The starting design is a nanobody that, in its modelled pose, rests all three CDR loops on a bacterial metal-sulfur cluster assembly factor.

Target sequence: MSETLAPSQELLLEWLQPVQDPEMLTSLVDLGLIYNIFLDGDAATVKMTLTTPACPSAGYLMQQVKNRLLEHPAVNKADVQLVFEPKWDPATMASDEVKDKLGIW

Starting design: QVQLQESGGGLVQAGGSLRLSCAASGYTSYINRMGWYRQAPGKEREFVAAINRLGRTKYADSVKGRFTISRDNAKNTVYLQMNSLKPEDTAVYYCAANIHVLGGREYWGQGTQVTVSS

Co-folded model of the target and the binder:
């Protein structure tokens, strides 16, 4: 099977590292916006949130995540789900480097 | 998943020193804050000290000036230097770490006993 070396959840997160929020020019992964990612066979699922529920770039961001997932050799199908629970909290969900950059303590 | 392993606990006389270590393995790329909590028999677990990836620290008032937390990001290891130990410092010390991905998750070690005799 082509999935004998299927990527771990950590590797899938690293795969998404290049996808950036266009306003902050900061990876969605480092912002803590990726709540879950998993591969079931060749179908990837991402559950993600936004820095604000009314983000006008939501559709763009979801499409960029989907496109990036489909670039992975193990991924033939991608489902990107927008979720708002738990509420995004950068104090606990963003990397320390991002928190420092944004002045969040 | 992250696994945390503490070491360095033991028996020491009041006024003495110990150095605790905690090494993380697993999904270590996303570890943010690391720290120490302690629990004495019959008491609630309490915060001792924490350090973030940038080296910023926080201490409980009861240990400030006596304990020093540090970390080696390359080894994903956090240290607690405990000086001027008092009998009330006697507890099981737990290492804790959080990751900043997957909604933010917190992981705990199994604990190491510190006993300070008078």
């Amino acid at each position: 099977m082509s999935e004998t070396l299927a990527p771990s959840q950590e590797l899938l997160l690293e795969w998404l590292q290049p996808v950036q929020d266009p306003e902050m020019l900061t990876s969605l992964v480092d912002l803590g916006l990726i709540y879950n990612i998993f591969l079931d066979g060749d179908a990837a699922t991402v559950k993600m949130t936004l820095t604000t529920p009314a983000c006008p770039s939501a559709g763009y961001l979801m499409q960029q995540v989907k496109n990036r997932l489909l670039e992975h050799p193990a991924v033939n199908k991608a489902d990107v789900q927008l979720v708002f629970e738990p509420k995004w909290d950068p104090a606990t969900m963003a990397s320390d480097e991002v928190k420092d950059k944004l002045g969040i303590w | 998943q992250v696994q945390l392993q503490e070491s360095g606990g033991g028996l020491v006389q009041a006024g003495g020193s110990l150095r605790l270590s905690c090494a993380a393995s697993g999904y270590t790329s996303y570890i943010n804050r690391m720290g120490w909590y302690r629990q004495a028999p019959g008491k609630e677990r309490e915060f001792v000290a924490a350090i973030n990836r940038l080296g910023r620290t926080k201490y409980a008032d009861s240990v400030k000036g006596r304990f020093t937390i540090s970390r080696d990001n390359a080894k994903n290891t956090v240290y607690l230097q405990m000086n001027s130990l008092k009998p009330e410092d006697t507890a099981v010390y737990y290492c804790a770490a959080n990751i900043h991905v997957l909604g933010g998750r917190e992981y705990w070690g199994q604990g190491t006993q510190v006993t300070v005799s008078s």

CDR1 reaches from the target's Glu10–Glu14 helix to its Ala94–Asp96 backbone. CDR2 faces an acidic patch formed by target Asp96, Glu97 and Asp100, while CDR3 lies against target Leu13, Asp30 and Ile34. Numbering is sequential along each chain, with no antibody scheme.

All structures and effects here come from computation, not experiment. Each mutant is built on, and compared with, the best design so far: the template.

Problem: Binder Asn52 rests on target Asp96, and Gly103 grazes target Ile34, Tyr35 and Met93. Does N52L+G103V weaken or strengthen the predicted association?

Solution: It weakens it greatly, leaving no reliable pose. Leucine may suit the acidic patch poorly, though either mutation could be responsible.

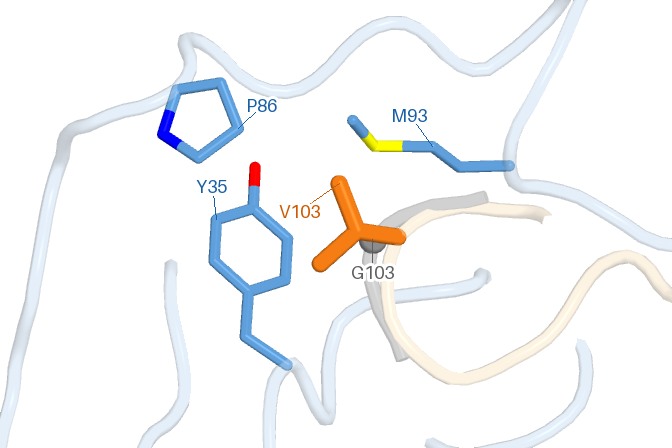
G103V near target Tyr35, Pro86 and Met93, with the old residue gray, the new one orange and the target blue. In every panel, a dashed line is a polar contact in that particular model; the text follows the consensus of the predictions, so the two can differ.

Problem: Binder Ser29 brushes target Glu14, Tyr30 contacts target Leu13, Glu14 and Val29, and Leu54 spans the acidic patch. Would S29D+Y30A+L54I make modelled binding worse or better?

Solution: Worse. Ala30 loses those contacts, Ile54 keeps only target Asp100, and Asp29 sits near like-charged Glu14. Lost packing and repulsion probably both contribute.

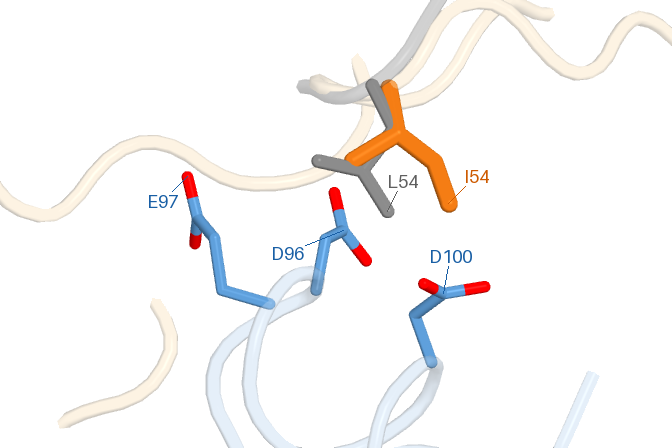
L54I beside target Asp96, Glu97 and Asp100.

Problem: Binder Asn32 hydrogen-bonds to the target backbone at Ala94 and Asp96, His100 contacts target Asp30, Ala94 and Ser95, and Val101 meets target Leu13. Is N32Y+H100Y+V101D expected to bind less or more avidly?

Solution: Far less avidly, with no dependable pose. Losing asparagine's bonds and placing a charge against leucine are both plausible causes.

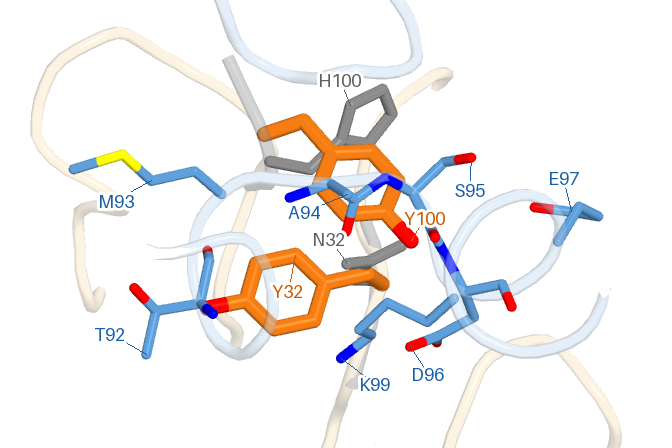
H100Y and N32Y, overlaid on the template's pose, near target Ala94, Ser95 and Asp96.

Problem: Binder Arg53 contacts target Asp96 and forms a salt bridge with Glu97, while His100 lies against target Asp30. Does R53K+H100Y weaken or strengthen the computed association?

Solution: It strengthens it, and this mutant becomes the template. Lys53 preserves arginine's contacts, while Tyr100 keeps histidine's packing and adds a hydrogen bond to Asp30. Binder Tyr27 also gains bonds to target Gln9 and Glu10. The added bonds likely help, though neither mutation is tested alone.

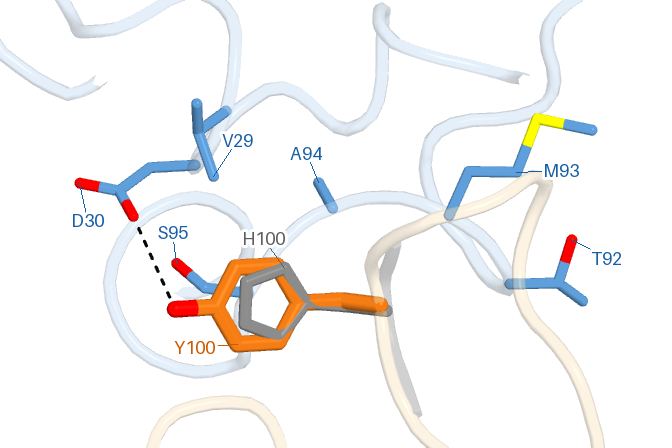
H100Y beside target Asp30, Ala94 and Ser95.

Problem: Binder Tyr30 covers target Leu13 and Val29, and Asn52 touches target Asp96. Would Y30N+N52K make predicted binding worse or better?

Solution: Worse. Lys52 gains a salt bridge to target Asp100, but Asn30 makes no lasting contact and binder Lys53 loses its bridge. The losses apparently outweigh the gain.

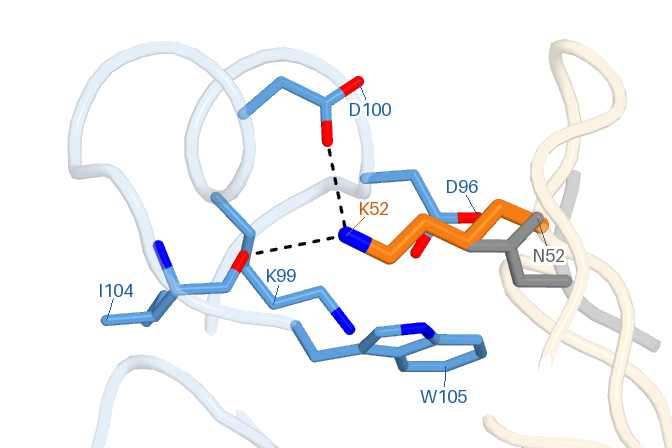
N52K among target Asp96, Asp100, Ile104 and Trp105.

Problem: Binder Arg33 skims target Asp96, and Leu54 lies across the acidic patch. Is R33N+L54W predicted to bind less or more avidly?

Solution: Much less avidly, and the pose is uncertain. Tryptophan may be too bulky here, although losing a positive charge could also matter.

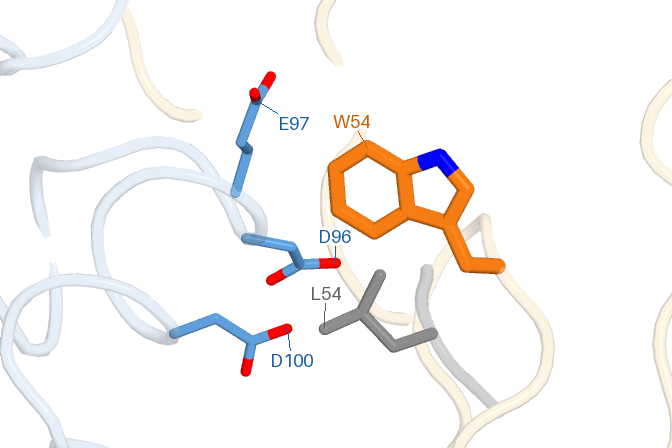
L54W beside target Asp96, Glu97 and Asp100.

Problem: Binder Tyr27 hydrogen-bonds to target Gln9 and Glu10 and, like Val101, touches target Leu13. Does Y27M+V101Y weaken or strengthen the modelled association?

Solution: It weakens it. Tyr101 still meets Leu13, but Met27 merely rests on Glu10, and binder Tyr30 loses its bond to the target backbone. A looser CDR1 is the likely cost.

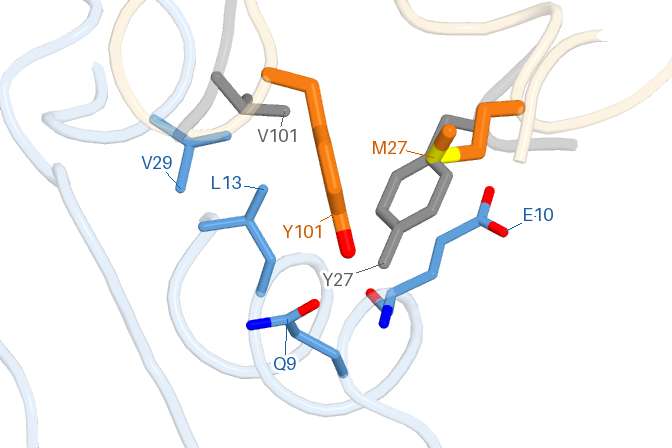
V101Y and Y27M near target Gln9, Glu10 and Leu13.

Problem: Binder Tyr30 touches target Leu13 and Val29 and bonds to the Glu14 backbone, while Leu54 covers the acidic patch. Would Y30W+L54R make computed binding worse or better?

Solution: Worse. Trp30 lies along the helix without the bond or the Val29 contact. Arg54 pairs with target Asp100 as binder Lys53 loses its bridge, so the added charge probably buys little.

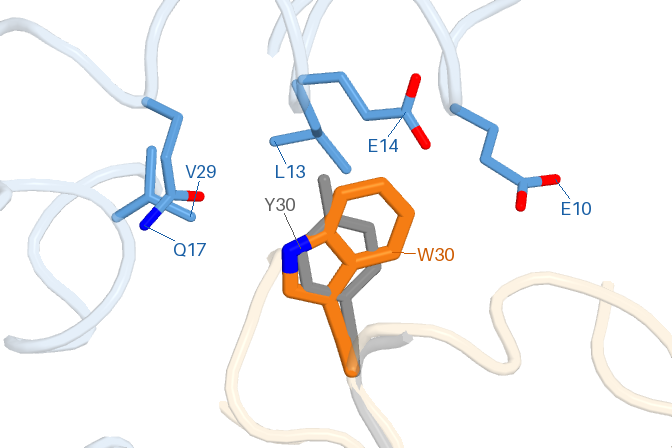
Y30W against target Glu10, Leu13, Glu14 and Val29.

Problem: Binder Thr28 grazes target Glu10, Arg56 pairs with target Asp100, and Tyr100 bonds to target Asp30. Is T28Y+R56D+Y100D expected to bind less or more avidly?

Solution: Far less avidly, with no convincing pose. Both new aspartates would face target aspartates, which suggests repulsion.

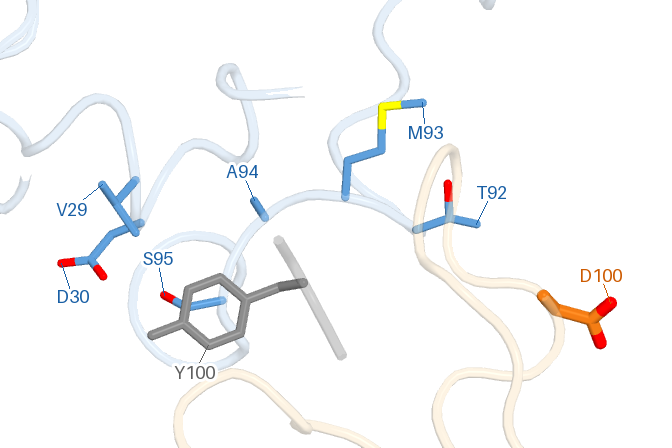
Y100D, overlaid on the template's pose, near target Asp30, Ala94 and Ser95.

Problem: Binder Asn32 bonds to the target backbone, Leu54 covers the acidic patch, and Leu102 shares a backbone hydrogen bond with target Ile34. Does N32Y+L54H+L102P weaken or strengthen the predicted association?

Solution: It weakens it sharply, and no clear pose emerges. Proline lacks a backbone NH and may distort CDR3, but the other mutations are suspects too.

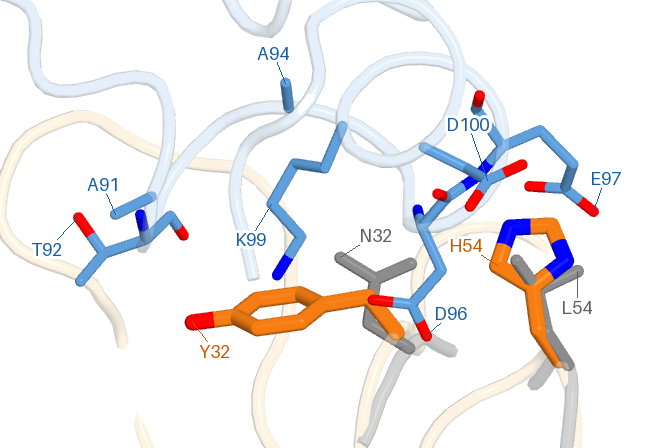
N32Y and L54H, overlaid on the template's pose, near target Ala94, Asp96 and Asp100.

Problem: Binder Tyr27 bonds to target Gln9 and Glu10, Asn32 bonds to target Ala94 and Asp96, and Arg105 has no stable partner. Would Y27K+N32E+R105K make modelled binding worse or better?

Solution: Much worse, without a trustworthy pose. Glutamate lacks asparagine's hydrogen-bond donor and would bring negative charge toward Asp96, a likely double penalty.

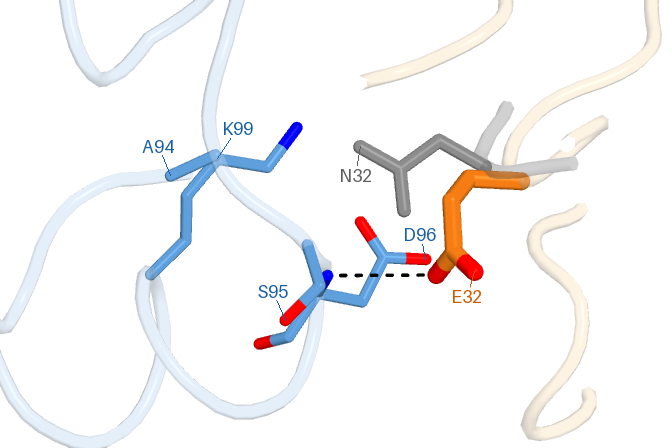
N32E beside target Ala94, Ser95 and Asp96.

Problem: Binder Leu54 contacts the acidic patch, while Arg105 makes no lasting contact. Is L54Y+R105F predicted to bind less or more avidly?

Solution: Far less avidly, with the placement unresolved. Since position 54 sits in the interface, a poorly fitting ring there is the likelier cause.

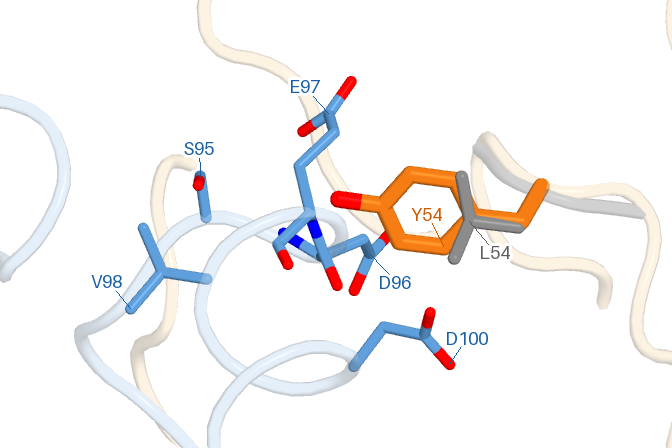
L54Y, overlaid on the template's pose, near target Asp96, Glu97 and Asp100.

Problem: Binder Ser29 brushes target Glu10, Asn32 holds the target backbone, and Tyr100 bonds to target Asp30. Does S29D+N32Y+Y100W weaken or strengthen the computed association?

Solution: It weakens it greatly, leaving no reliable pose. Two enlarged side chains may crowd the same stretch around target Ala94 and Ser95.

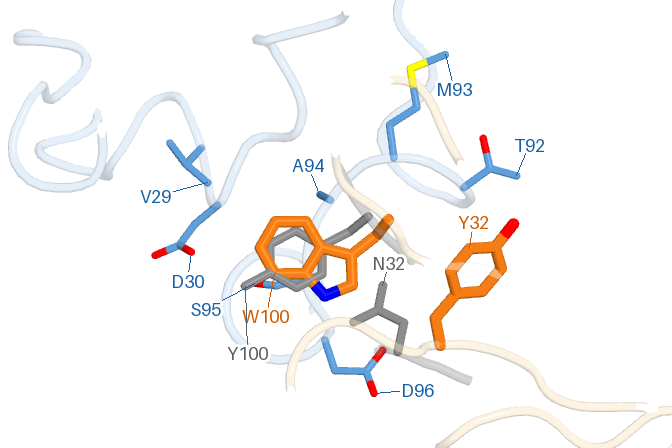
Y100W and N32Y near target Asp30, Ala94, Ser95 and Asp96.

Problem: Binder Tyr30 covers target Leu13 and Val29, while Asn32 and Asn52 both meet target Asp96. Would Y30M+N32F+N52R make predicted binding worse or better?

Solution: Much worse. Arg52 forms a salt bridge with Asp96, but Met30 hardly reaches the target, and Phe32 trades the backbone bonds for contact with target Thr92 and Lys99. The bridge seemingly cannot replace CDR1's grip.

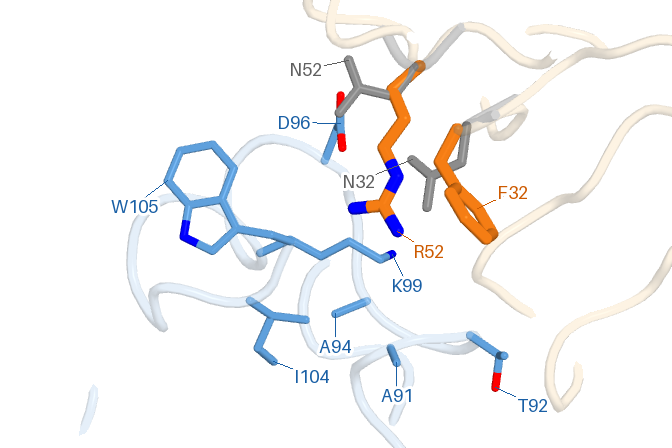
N32F and N52R among target Thr92, Asp96 and Lys99.

Problem: Binder Asn32 bonds to target Ala94 and Asp96, and Leu102 contacts target Gln9, Leu13 and Ile34. Is N32F+L102F expected to bind less or more avidly?

Solution: Much less avidly. Phe102 keeps leucine's contacts and adds target Asn36, whereas Phe32 again loses the backbone bonds. That points toward position 32.

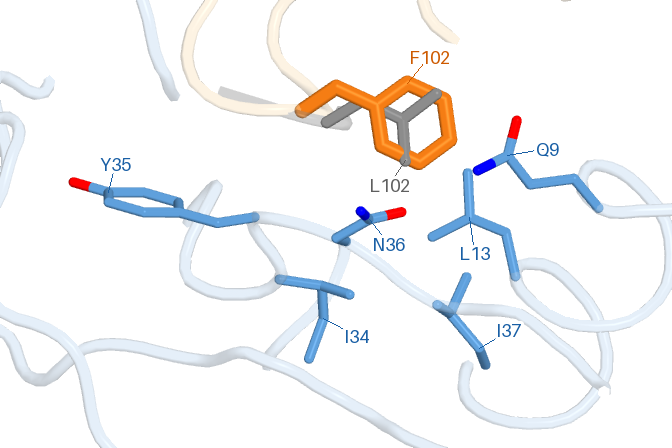
L102F beside target Gln9, Leu13, Ile34 and Asn36.

Problem: Binder Arg33 skims target Asp96, Arg56 contacts target Asp100 and Trp105, and Gly103 grazes target Tyr35. Does R33K+R56S+G103L weaken or strengthen the modelled association?

Solution: It strengthens it, and this mutant becomes the template. Lys33 hydrogen-bonds to Asp96 through its own backbone and also bonds to the backbone of Trp105. Ser56 bonds to that tryptophan too, binder Lys58 leans on it, and Leu103 settles against target Tyr35 and Pro86. Together these gains appear to outweigh losing Arg56's salt bridge and the hydrogen bonds from binder Tyr27 and Tyr30.

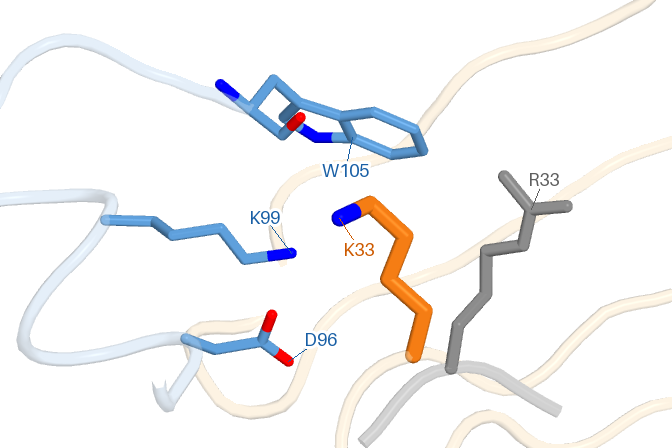
R33K among target Asp96, Lys99 and Trp105.

Problem: Binder Tyr27 now just rests on target Glu10, while Tyr100 contacts target Asp30, Ala94 and Ser95. Would Y27W+Y100P make computed binding worse or better?

Solution: Worse. Trp27 gains target Leu13 and a bond to Glu14, but Pro100 touches only target Met93 and Ala94. Losing the Asp30 bond and constraining the loop probably cost more than CDR1 gains.

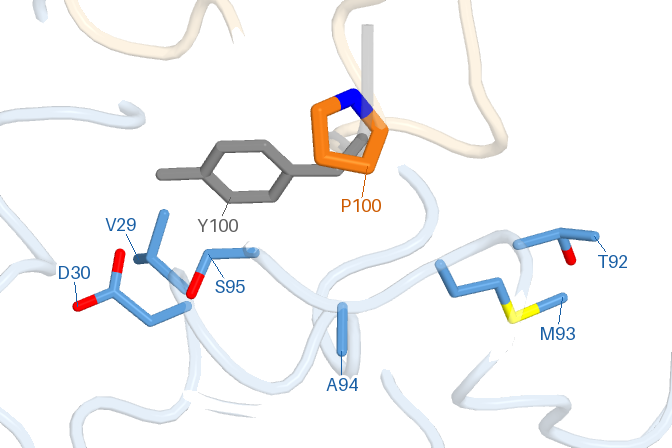
Y100P near target Asp30, Met93 and Ala94.

Problem: Binder Tyr30 covers target Leu13, Glu14 and Val29, Lys33 holds target Asp96 and Trp105, and Leu103 meets target Tyr35 and Pro86. Is Y30S+K33F+L103F predicted to bind less or more avidly?

Solution: Far less avidly, with no dependable pose. Serine likely gives up packing, and phenylalanine cannot hydrogen-bond as lysine's side chain does, but the effects cannot be separated.

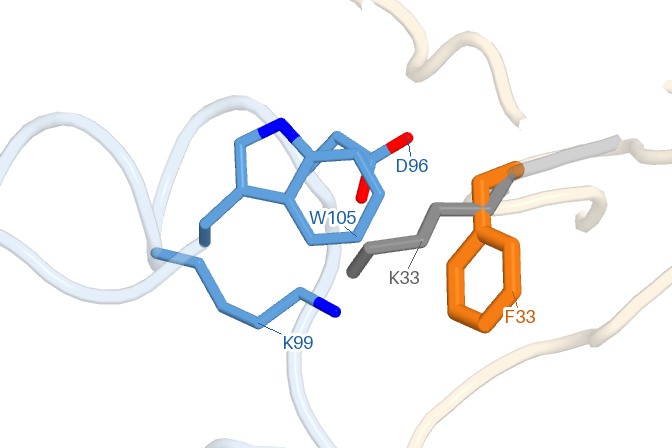
K33F, overlaid on the template's pose, near target Asp96, Lys99 and Trp105.

The best design overall carries R33K+R53K+R56S+H100Y+G103L. It is predicted to bind better than the start, with moderate confidence in its modelled interface.

Final design: QVQLQESGGGLVQAGGSLRLSCAASGYTSYINKMGWYRQAPGKEREFVAAINKLGSTKYADSVKGRFTISRDNAKNTVYLQMNSLKPEDTAVYYCAANIYVLLGREYWGQGTQVTVSS

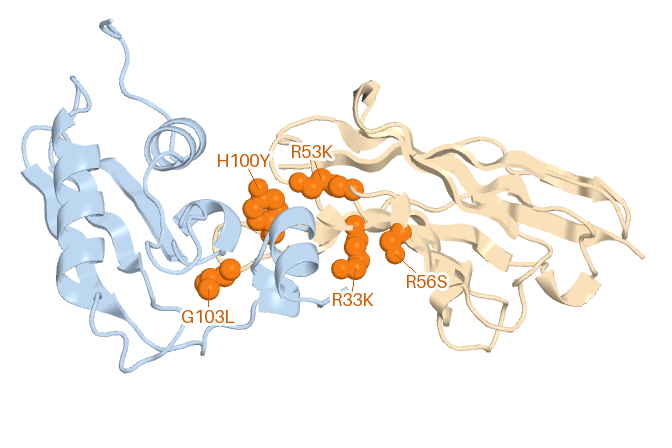
The final complex, with the target pale blue, the binder pale orange and the side chains changed from the start as orange spheres.

So what does this target want? The predictions favor a small hydrogen-bond donor at binder position 32, where asparagine grips the target backbone, and tyrosines at binder positions 30 and 100, the first covering target Leu13 and Val29 and the second bonding to target Asp30. At the acidic patch, they favor binder Asn52, a positive charge at 53 and leucine at 54. Binder Lys33 and Ser56 around target Trp105, with Leu103 on target Tyr35 and Pro86, are favored as a set, while binder Val101 and Leu102 supply hydrophobic contact with target Leu13.

The predictions disfavor rings at binder positions 32 and 54, replacing binder Tyr30, and pointing acidic side chains at the target's own. They also give no support for trading established packing for another salt bridge. Because every mutant combines mutations, these preferences remain inferences from the overall pattern.